Designing a small helical binder for a dienelactone hydrolase family protein

The chemical problem at this site is how to cover a surface of mixed character. The target, a dienelactone hydrolase family protein from Flavobacteriaceae, offers a helical stretch where leucines sit among glycines and small polar residues, with a strand and several charged groups alongside. A binder has to shield the greasy parts while finding partners for the polar groups it buries. All structures and binding outcomes here are computed, not measured.

Target sequence: MAERLVILSDMLGSKSGLWITSYLGYLQQYYDIVYYDSQQLANIDVPIKTLENIEAAFMEGGIDTAVAHLLKKEDVSSHYLTFCAGGNIAWKAGRMGLPMKSLTAVSPLDLSAQTDMPDCPVKLVYGANDHYLRPSDEWIARLAVPTEVIPGFGHQLYSDEKIIQKICKDLLDSLLNRQYQKL

Starting binder, a 64-residue minibinder: MKTERQKRAENYKRIYKLHKRVEKKYGDDDEIFDTIEDALEDYIYKKSDEAYQNIIKILEKLLQ

In silico complex, binder last:
Amino acid sequence: MAERLVILSDMLGSKSGLWITSYLGYLQQYYDIVYYDSQQLANIDVPIKTLENIEAAFMEGGIDTAVAHLLKKEDVSSHYLTFCAGGNIAWKAGRMGLPMKSLTAVSPLDLSAQTDMPDCPVKLVYGANDHYLRPSDEWIARLAVPTEVIPGFGHQLYSDEKIIQKICKDLLDSLLNRQYQKL
Amino acid sequence: MKTERQKRAENYKRIYKLHKRVEKKYGDDDEIFDTIEDALEDYIYKKSDEAYQNIIKILEKLLQ
Repeated sequence: MAERLVILSDMLGSKSGLWITSYLGYLQQYYDIVYYDSQQLANIDVPIKTLENIEAAFMEGGIDTAVAHLLKKEDVSSHYLTFCAGGNIAWKAGRMGLPMKSLTAVSPLDLSAQTDMPDCPVKLVYGANDHYLRPSDEWIARLAVPTEVIPGFGHQLYSDEKIIQKICKDLLDSLLNRQYQKL
Repeated sequence: MKTERQKRAENYKRIYKLHKRVEKKYGDDDEIFDTIEDALEDYIYKKSDEAYQNIIKILEKLLQ
């Protein structure tokens, strides 16, 4: 049986899905993949669909709604790959009992309110130019959370083909090394 | 013989290539890309051959 990978989209969900097919092209043969559109999971419904309004909706209850839905939908320990708001959903769900084998969160929204790690290996990935959303050095050190900062990229680095290739390679390397080490 | 996961991986690579060609041809036509993205999400959720053929049909028609 292939390992399970759950993917949580960014704030735009299906409407930003052009880059998601590149991830799926690299990963689909190595994982049983389940995908969630984070807006659908969070029941996002804003009258004027600007990024500011969508982000506010996530932060003003949407993340909590998505966490509740995810906990109902997922009961098998799985690997998680998440983007933007998807990372906030998975982190908080993990703190509330979502069974995760690992979490790779690319450009999550503000995590400063989180005081404890989920009970799994976590890796954060940010672009160096994502200045407003990157956690402080103090927060990172306090939680001892592995964090990679990639020069030359901003918040949307996960849509760049070179970054997609890097993230997918790192996921597959970690998966194969973990399985090899346990033999 | 290819596994189902290998076939789906190849299907996503083909979708990606065709999708990029449609982006080059049509630019920022929101209605066209909304249709493509709805069909893509349908395939991602269903993983069926029918949903795959539907998105391929849409993309290939746009490239005629």

The binder's first helix lies along the target from L18 to Q29, and its second runs past target S14, K15 and Y35. Each trial makes replacements in the working design, meaning the best binder so far, and is compared with it.

Trial 1 combines Y12F in the first helix with Y45Q in the second, for a predicted loss. Phenylalanine keeps the tyrosine's packing against target T21, L24 and Q28, but lacks its hydroxyl. Glutamine gives up packing on target Y35 and a hydrogen bond to the target's D37 backbone, bonding to the Y35 backbone instead. Binder D38 also loses its salt bridge to target K15. This trial alone cannot apportion the cost.

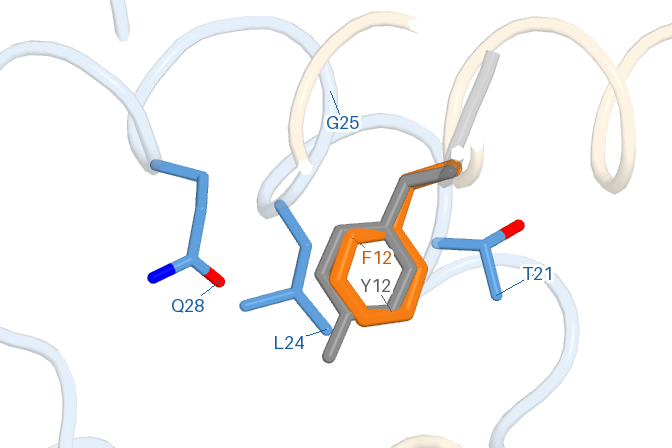
Y12F beside target T21, L24, G25 and Q28, with the old side chain gray, the new one orange and target residues blue. Each close-up shows one of several predicted models, with close polar atoms joined by dashes; the text goes by what most predictions agree on, which may be fewer bonds.

Trial 2, R8Q in the first helix, is predicted to bind far more weakly. Arginine rests against target Q28, and glutamine keeps that contact while adding a hydrogen bond. The contacts do not explain the drop, though arginine's length or charge may matter.

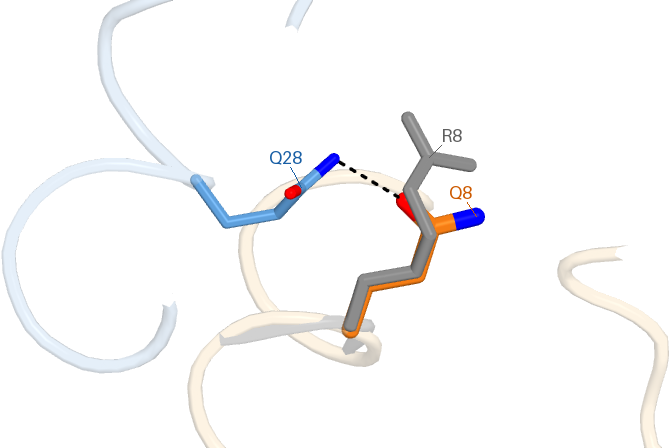
R8Q beside target Q28.

In trial 3, I15E brings a large predicted loss. This first-helix isoleucine only grazes target T21, whereas glutamate packs against it and forms a hydrogen bond. One hydrogen bond may be poor payment for stripping water from a carboxylate.

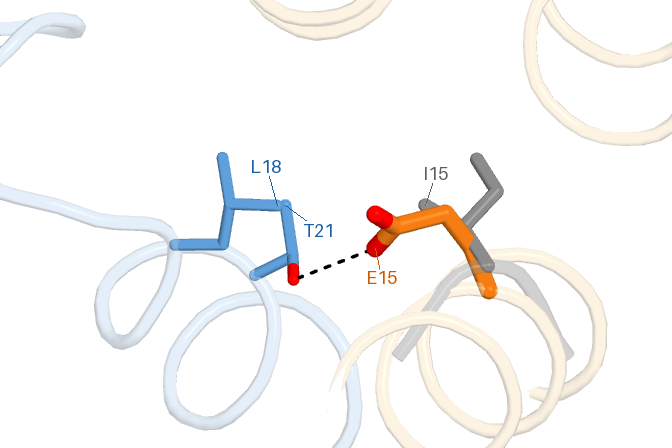
I15E near target L18 and T21.

Trial 4, K47E, is predicted to be severely damaging. The lysine, in the loop after the second helix, hydrogen-bonds to the backbone of target I33. With glutamate, the complex cannot be modelled with confidence. A carboxylate cannot donate to a backbone carbonyl, which is a plausible cause.

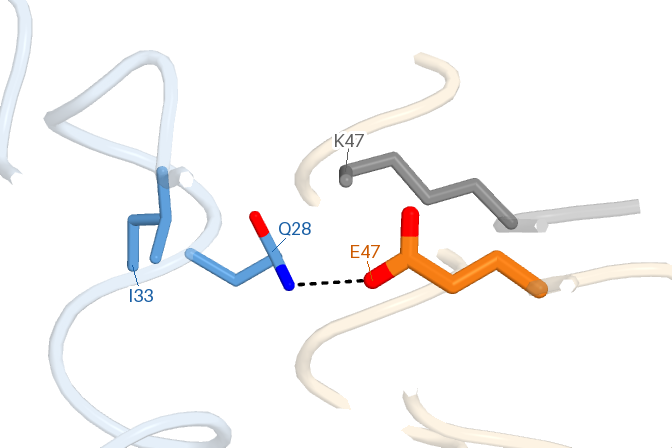
K47E near target Q28 and I33.

Trial 5 introduces R5I and yields a much poorer predicted binder. Early in the first helix, arginine packs against target A2 and Q29, hydrogen-bonds to the Q29 backbone and forms a salt bridge with target D32. Isoleucine can supply neither polar interaction, and no reliable binding arrangement emerges, suggesting that arginine anchors this end.

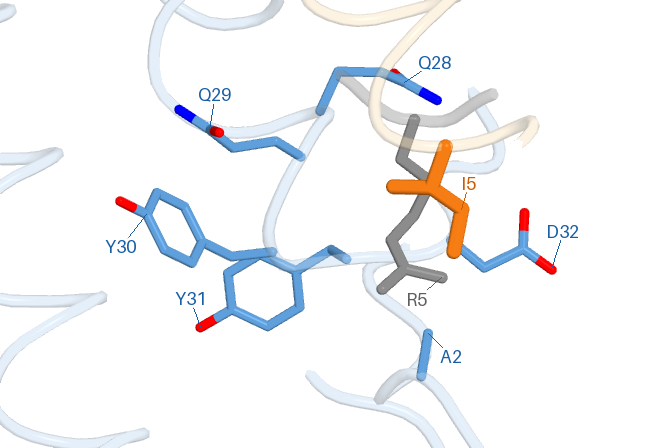
R5I among target A2, Q28, Q29, Y30, Y31 and D32.

Trial 6, E41D in the second helix, underperforms badly in silico. Glutamate hydrogen-bonds to target S14 and Q40, despite lying near the like charge of target D37. Aspartate holds on to S14 but no longer reaches Q40. The shorter chain may leave its charge less well placed.

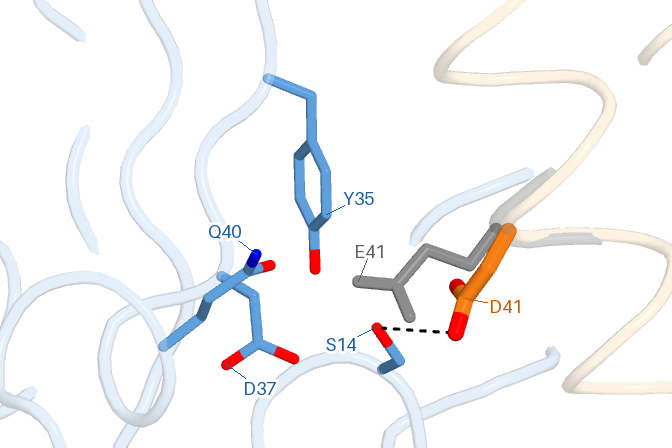
E41D near target S14, Y35, D37 and Q40.

Trial 7 pairs K13R with E41G and is predicted to bind more weakly. In the first helix, arginine keeps lysine's packing on target G25 and adds a hydrogen bond to its backbone. Glycine makes no lasting target contact, and binder Y45 loses its hold on target Y35 and D37. Glycine also tends to loosen helices. The starting sequence is still the working design.

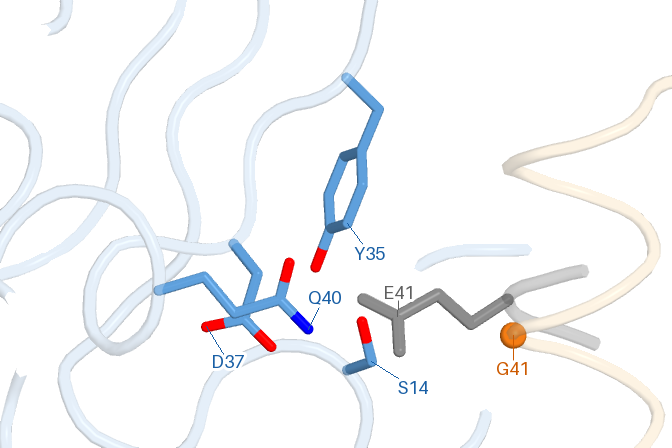
E41G near target S14, Y35, D37 and Q40.

Trial 8 makes Y45Q alone, for a predicted gain. As before, ring packing on target Y35 and the bond to the target's D37 backbone give way to a hydrogen bond with the Y35 backbone. A flexible amide seems to suit this strand better than a bulky ring. Y45Q enters the working design, and the result points to Y12F as the liability in trial 1.

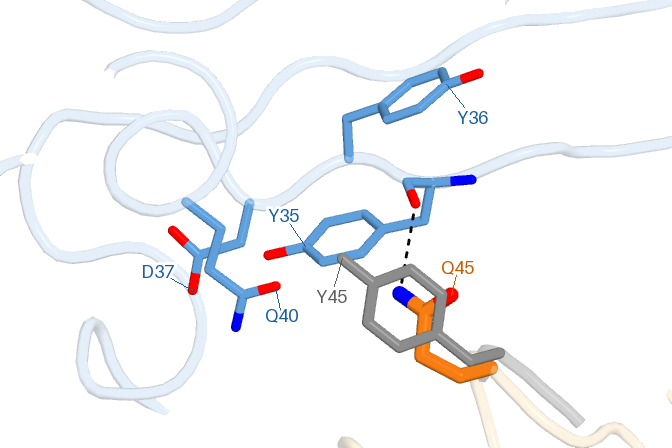
Y45Q beside target Y35, Y36, D37 and Q40.

In trial 9, K13R alone is predicted to be advantageous. Arginine again adds a hydrogen bond to the backbone of target G25, although binder E41 loses its bond to target S14 in this model. A glycine leaves the backbone accessible, which probably suits the broad guanidinium group. K13R is kept, and E41G becomes the likely cause of the loss in trial 7.

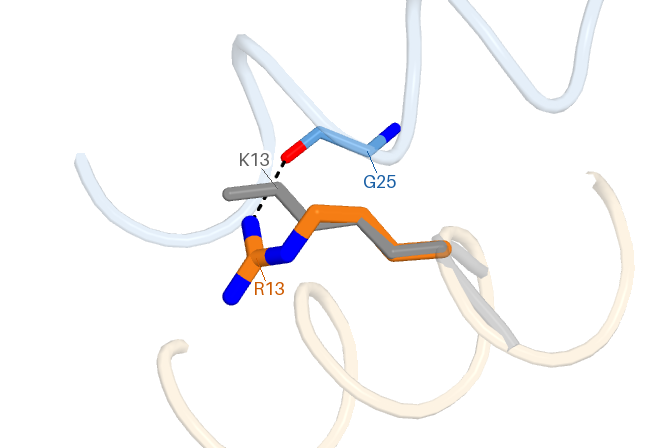
K13R beside target G25.

Trial 10, D38Q in the second helix, gives a poorer predicted binder. Aspartate's salt bridge with target K15 disappears, and neutral glutamine finds no stable partner. Binder D34 and E37 also lose hydrogen bonds involving the backbone at target K15 and G17, so the acid may help seat this whole stretch.

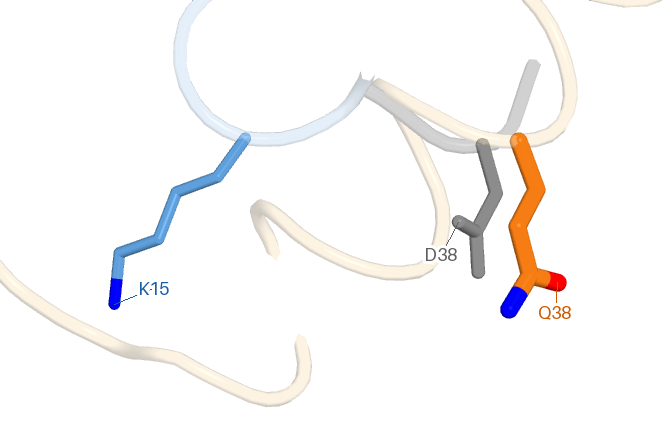
D38Q near target K15.

Trial 11, with H19M and E37N together, outperforms the working design in silico. In the first helix, methionine takes over histidine's packing on target L18, a natural pairing of nonpolar groups. In the second, asparagine trades glutamate's contacts with target L18 and G17 for packing on S14, while staying against K15. Binder Y16 gains contact with target L18 and T21, and binder I15 with T21, though a few contacts elsewhere lapse. Both replacements are carried forward, and neither can be credited separately.

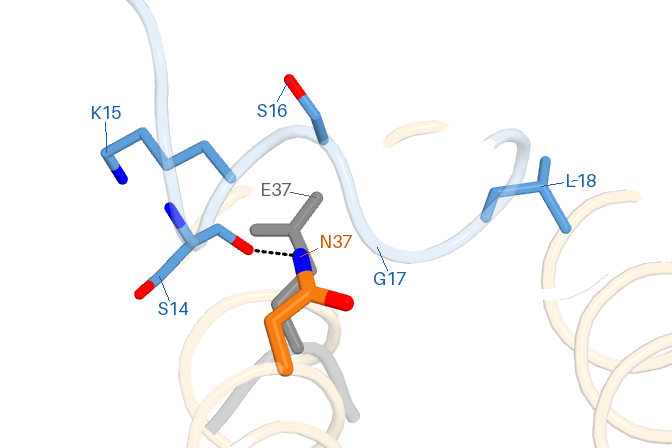
E37N beside target S14, K15, S16, G17 and L18.

Trial 12 combines R5T and A9F in the first helix, at a heavy predicted loss. No dependable pose is found. Threonine cannot reproduce arginine's salt bridge to target D32, and phenylalanine may crowd the spot where alanine sits against target Q28 and Q29. Either could be enough.

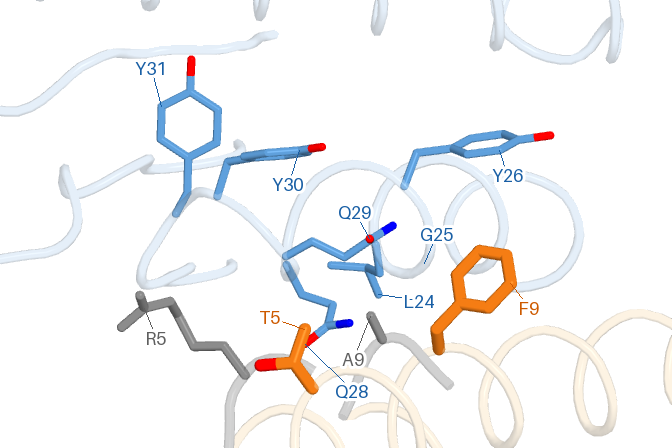
R5T and A9F near target L24, G25, Y26, Q28, Q29, Y30 and Y31.

Trial 13, I15Y, is predicted to be highly damaging. Isoleucine now packs against target T21, and with tyrosine the binder's placement becomes uncertain. Taken with I15E, this suggests a position suited to a moderately sized nonpolar side chain.

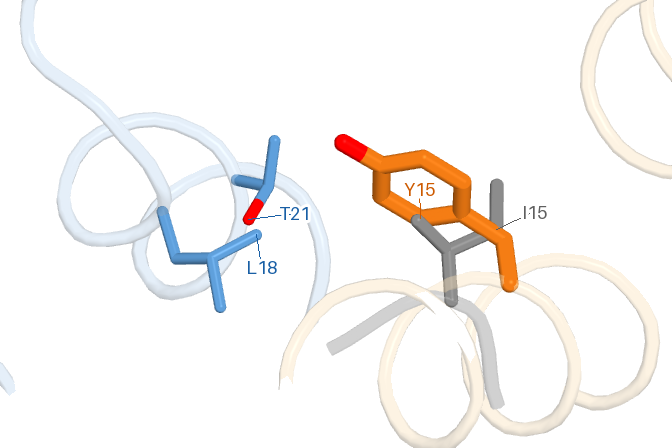
I15Y near target L18 and T21.

With M19V, trial 14 is predicted to bind much more weakly. Valine still touches target L18, but binder Y16 and K20 lose their contacts with that leucine, and the salt bridge from binder D34 to target K15 breaks. New contacts, including binder F33 on target L18, do not compensate. The short, branched side chain may make the helices settle differently.

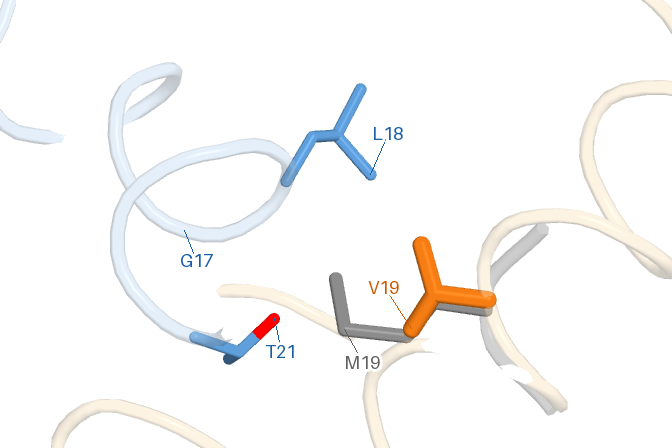
M19V beside target G17, L18 and T21.

Trial 15, E41L, is predicted to be tolerated, with no clear change. Glutamate, bonded to target S14 and Q40 in the working design, gives way to leucine packing on target S14 and Y35. Binder Q45 loses its backbone bond to target Y35. New packing and the removal of a charge near target D37 may offset the lost hydrogen bonds. The working design keeps glutamate.

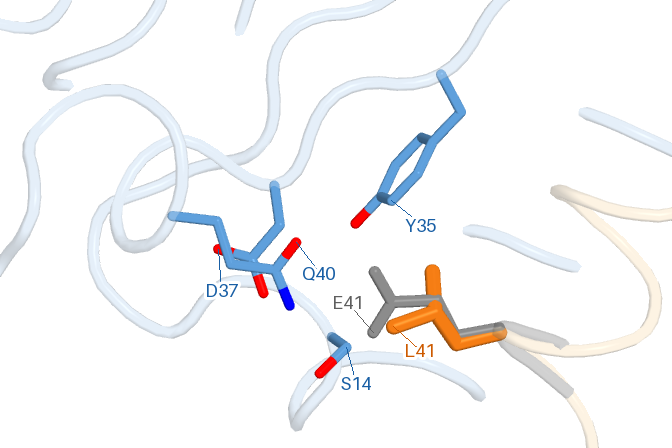
E41L near target S14, Y35, D37 and Q40.

In trial 16, R8F underperforms by a wide margin in silico. Phenylalanine packs on target Q28 just as arginine does, so again the contacts offer no explanation. Neither an amide nor an aromatic ring has stood in for this arginine.

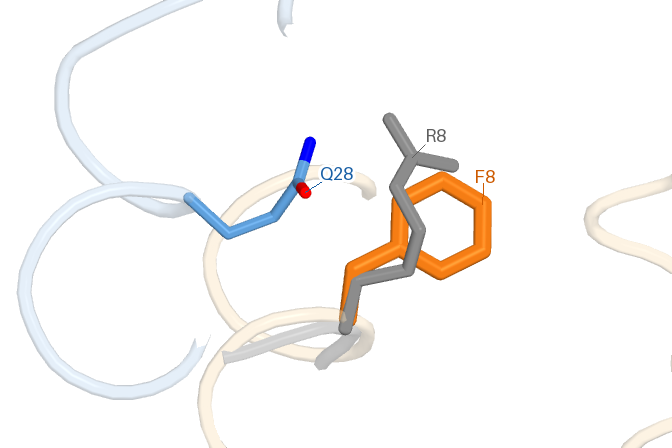
R8F beside target Q28.

Trial 17 joins A9G with Y16R, both in the first helix, and the predicted loss is large. Glycine retains only faint contact with target G25 and Q28, where alanine packed on Q28 and Q29. Arginine turns tyrosine's hydrogen bond with target E161 into a salt bridge and bonds to target S22, but abandons L18. Binder Y12 and I15 lose target T21, and binder Q6 loses target Q29. Looser packing may outweigh the new polar bonds, but either replacement could be responsible.

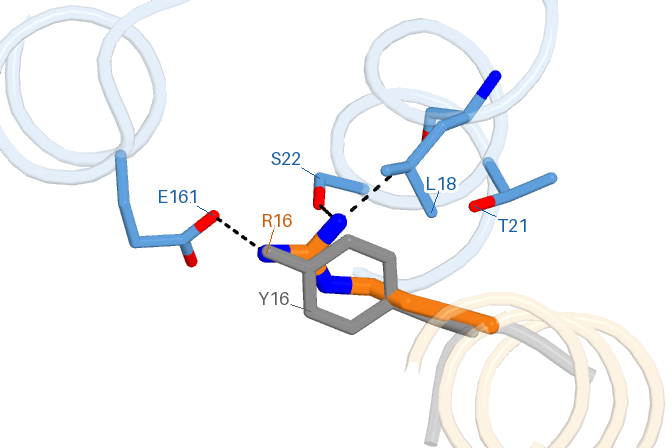
Y16R among target L18, T21, S22 and E161.

Trial 18, Y16F with E23Q, leaves predicted binding essentially unchanged. Phenylalanine preserves the packing on target L18, T21 and S22, and touches target E161 without the hydrogen bond. Further along the first helix, glutamine only brushes target L18, as glutamate did. The hydroxyl at binder position 16 appears dispensable, at least in this pairing. Neither replacement is kept.

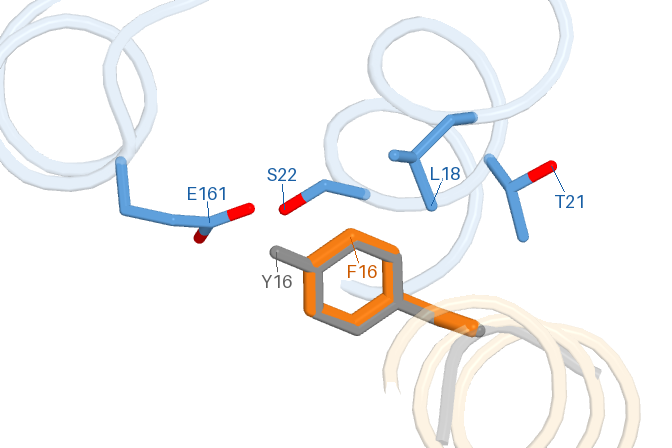
Y16F among target L18, T21, S22 and E161.

The best design overall comes from trial 11 and carries K13R, H19M, E37N and Y45Q. It is a far better predicted binder than the start, and its interface is modelled with confidence.

Final sequence: MKTERQKRAENYRRIYKLMKRVEKKYGDDDEIFDTINDALEDYIQKKSDEAYQNIIKILEKLLQ

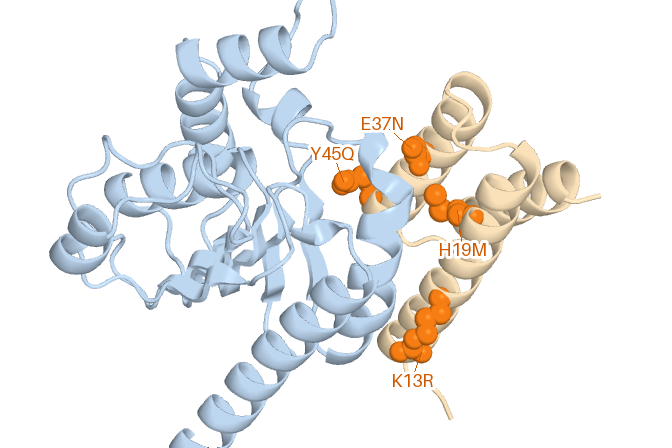
The final complex, with the target pale blue, the binder pale orange and side chains that differ from the start as orange spheres.

For this target, the predictions favor a nonpolar and aromatic center with well-placed polar groups around it. On the binder, Y12, I15, an aromatic ring at 16, M19 and I44 cover target L18, T21 and L24, with small A9 against target Q28 and Q29. Binder R5 reaches target D32, R8 lies against target Q28, and R13 and Q45 bond to the target backbone at G25 and Y35. An acid at binder position 38 is favored near target K15, although the final model's salt bridge comes from binder D34. Binder N37 is supported only in combination with M19, and position 41 accepts glutamate or leucine.

The predictions argue against replacing the binder's R5 or R8, reversing the charge at 47, putting an acid or a large ring at 15, shortening 19 or 41 and, less directly, removing the hydroxyl at 12. An extra hydrogen bond is no guarantee of a predicted gain when the side chain that makes it fits its surroundings poorly.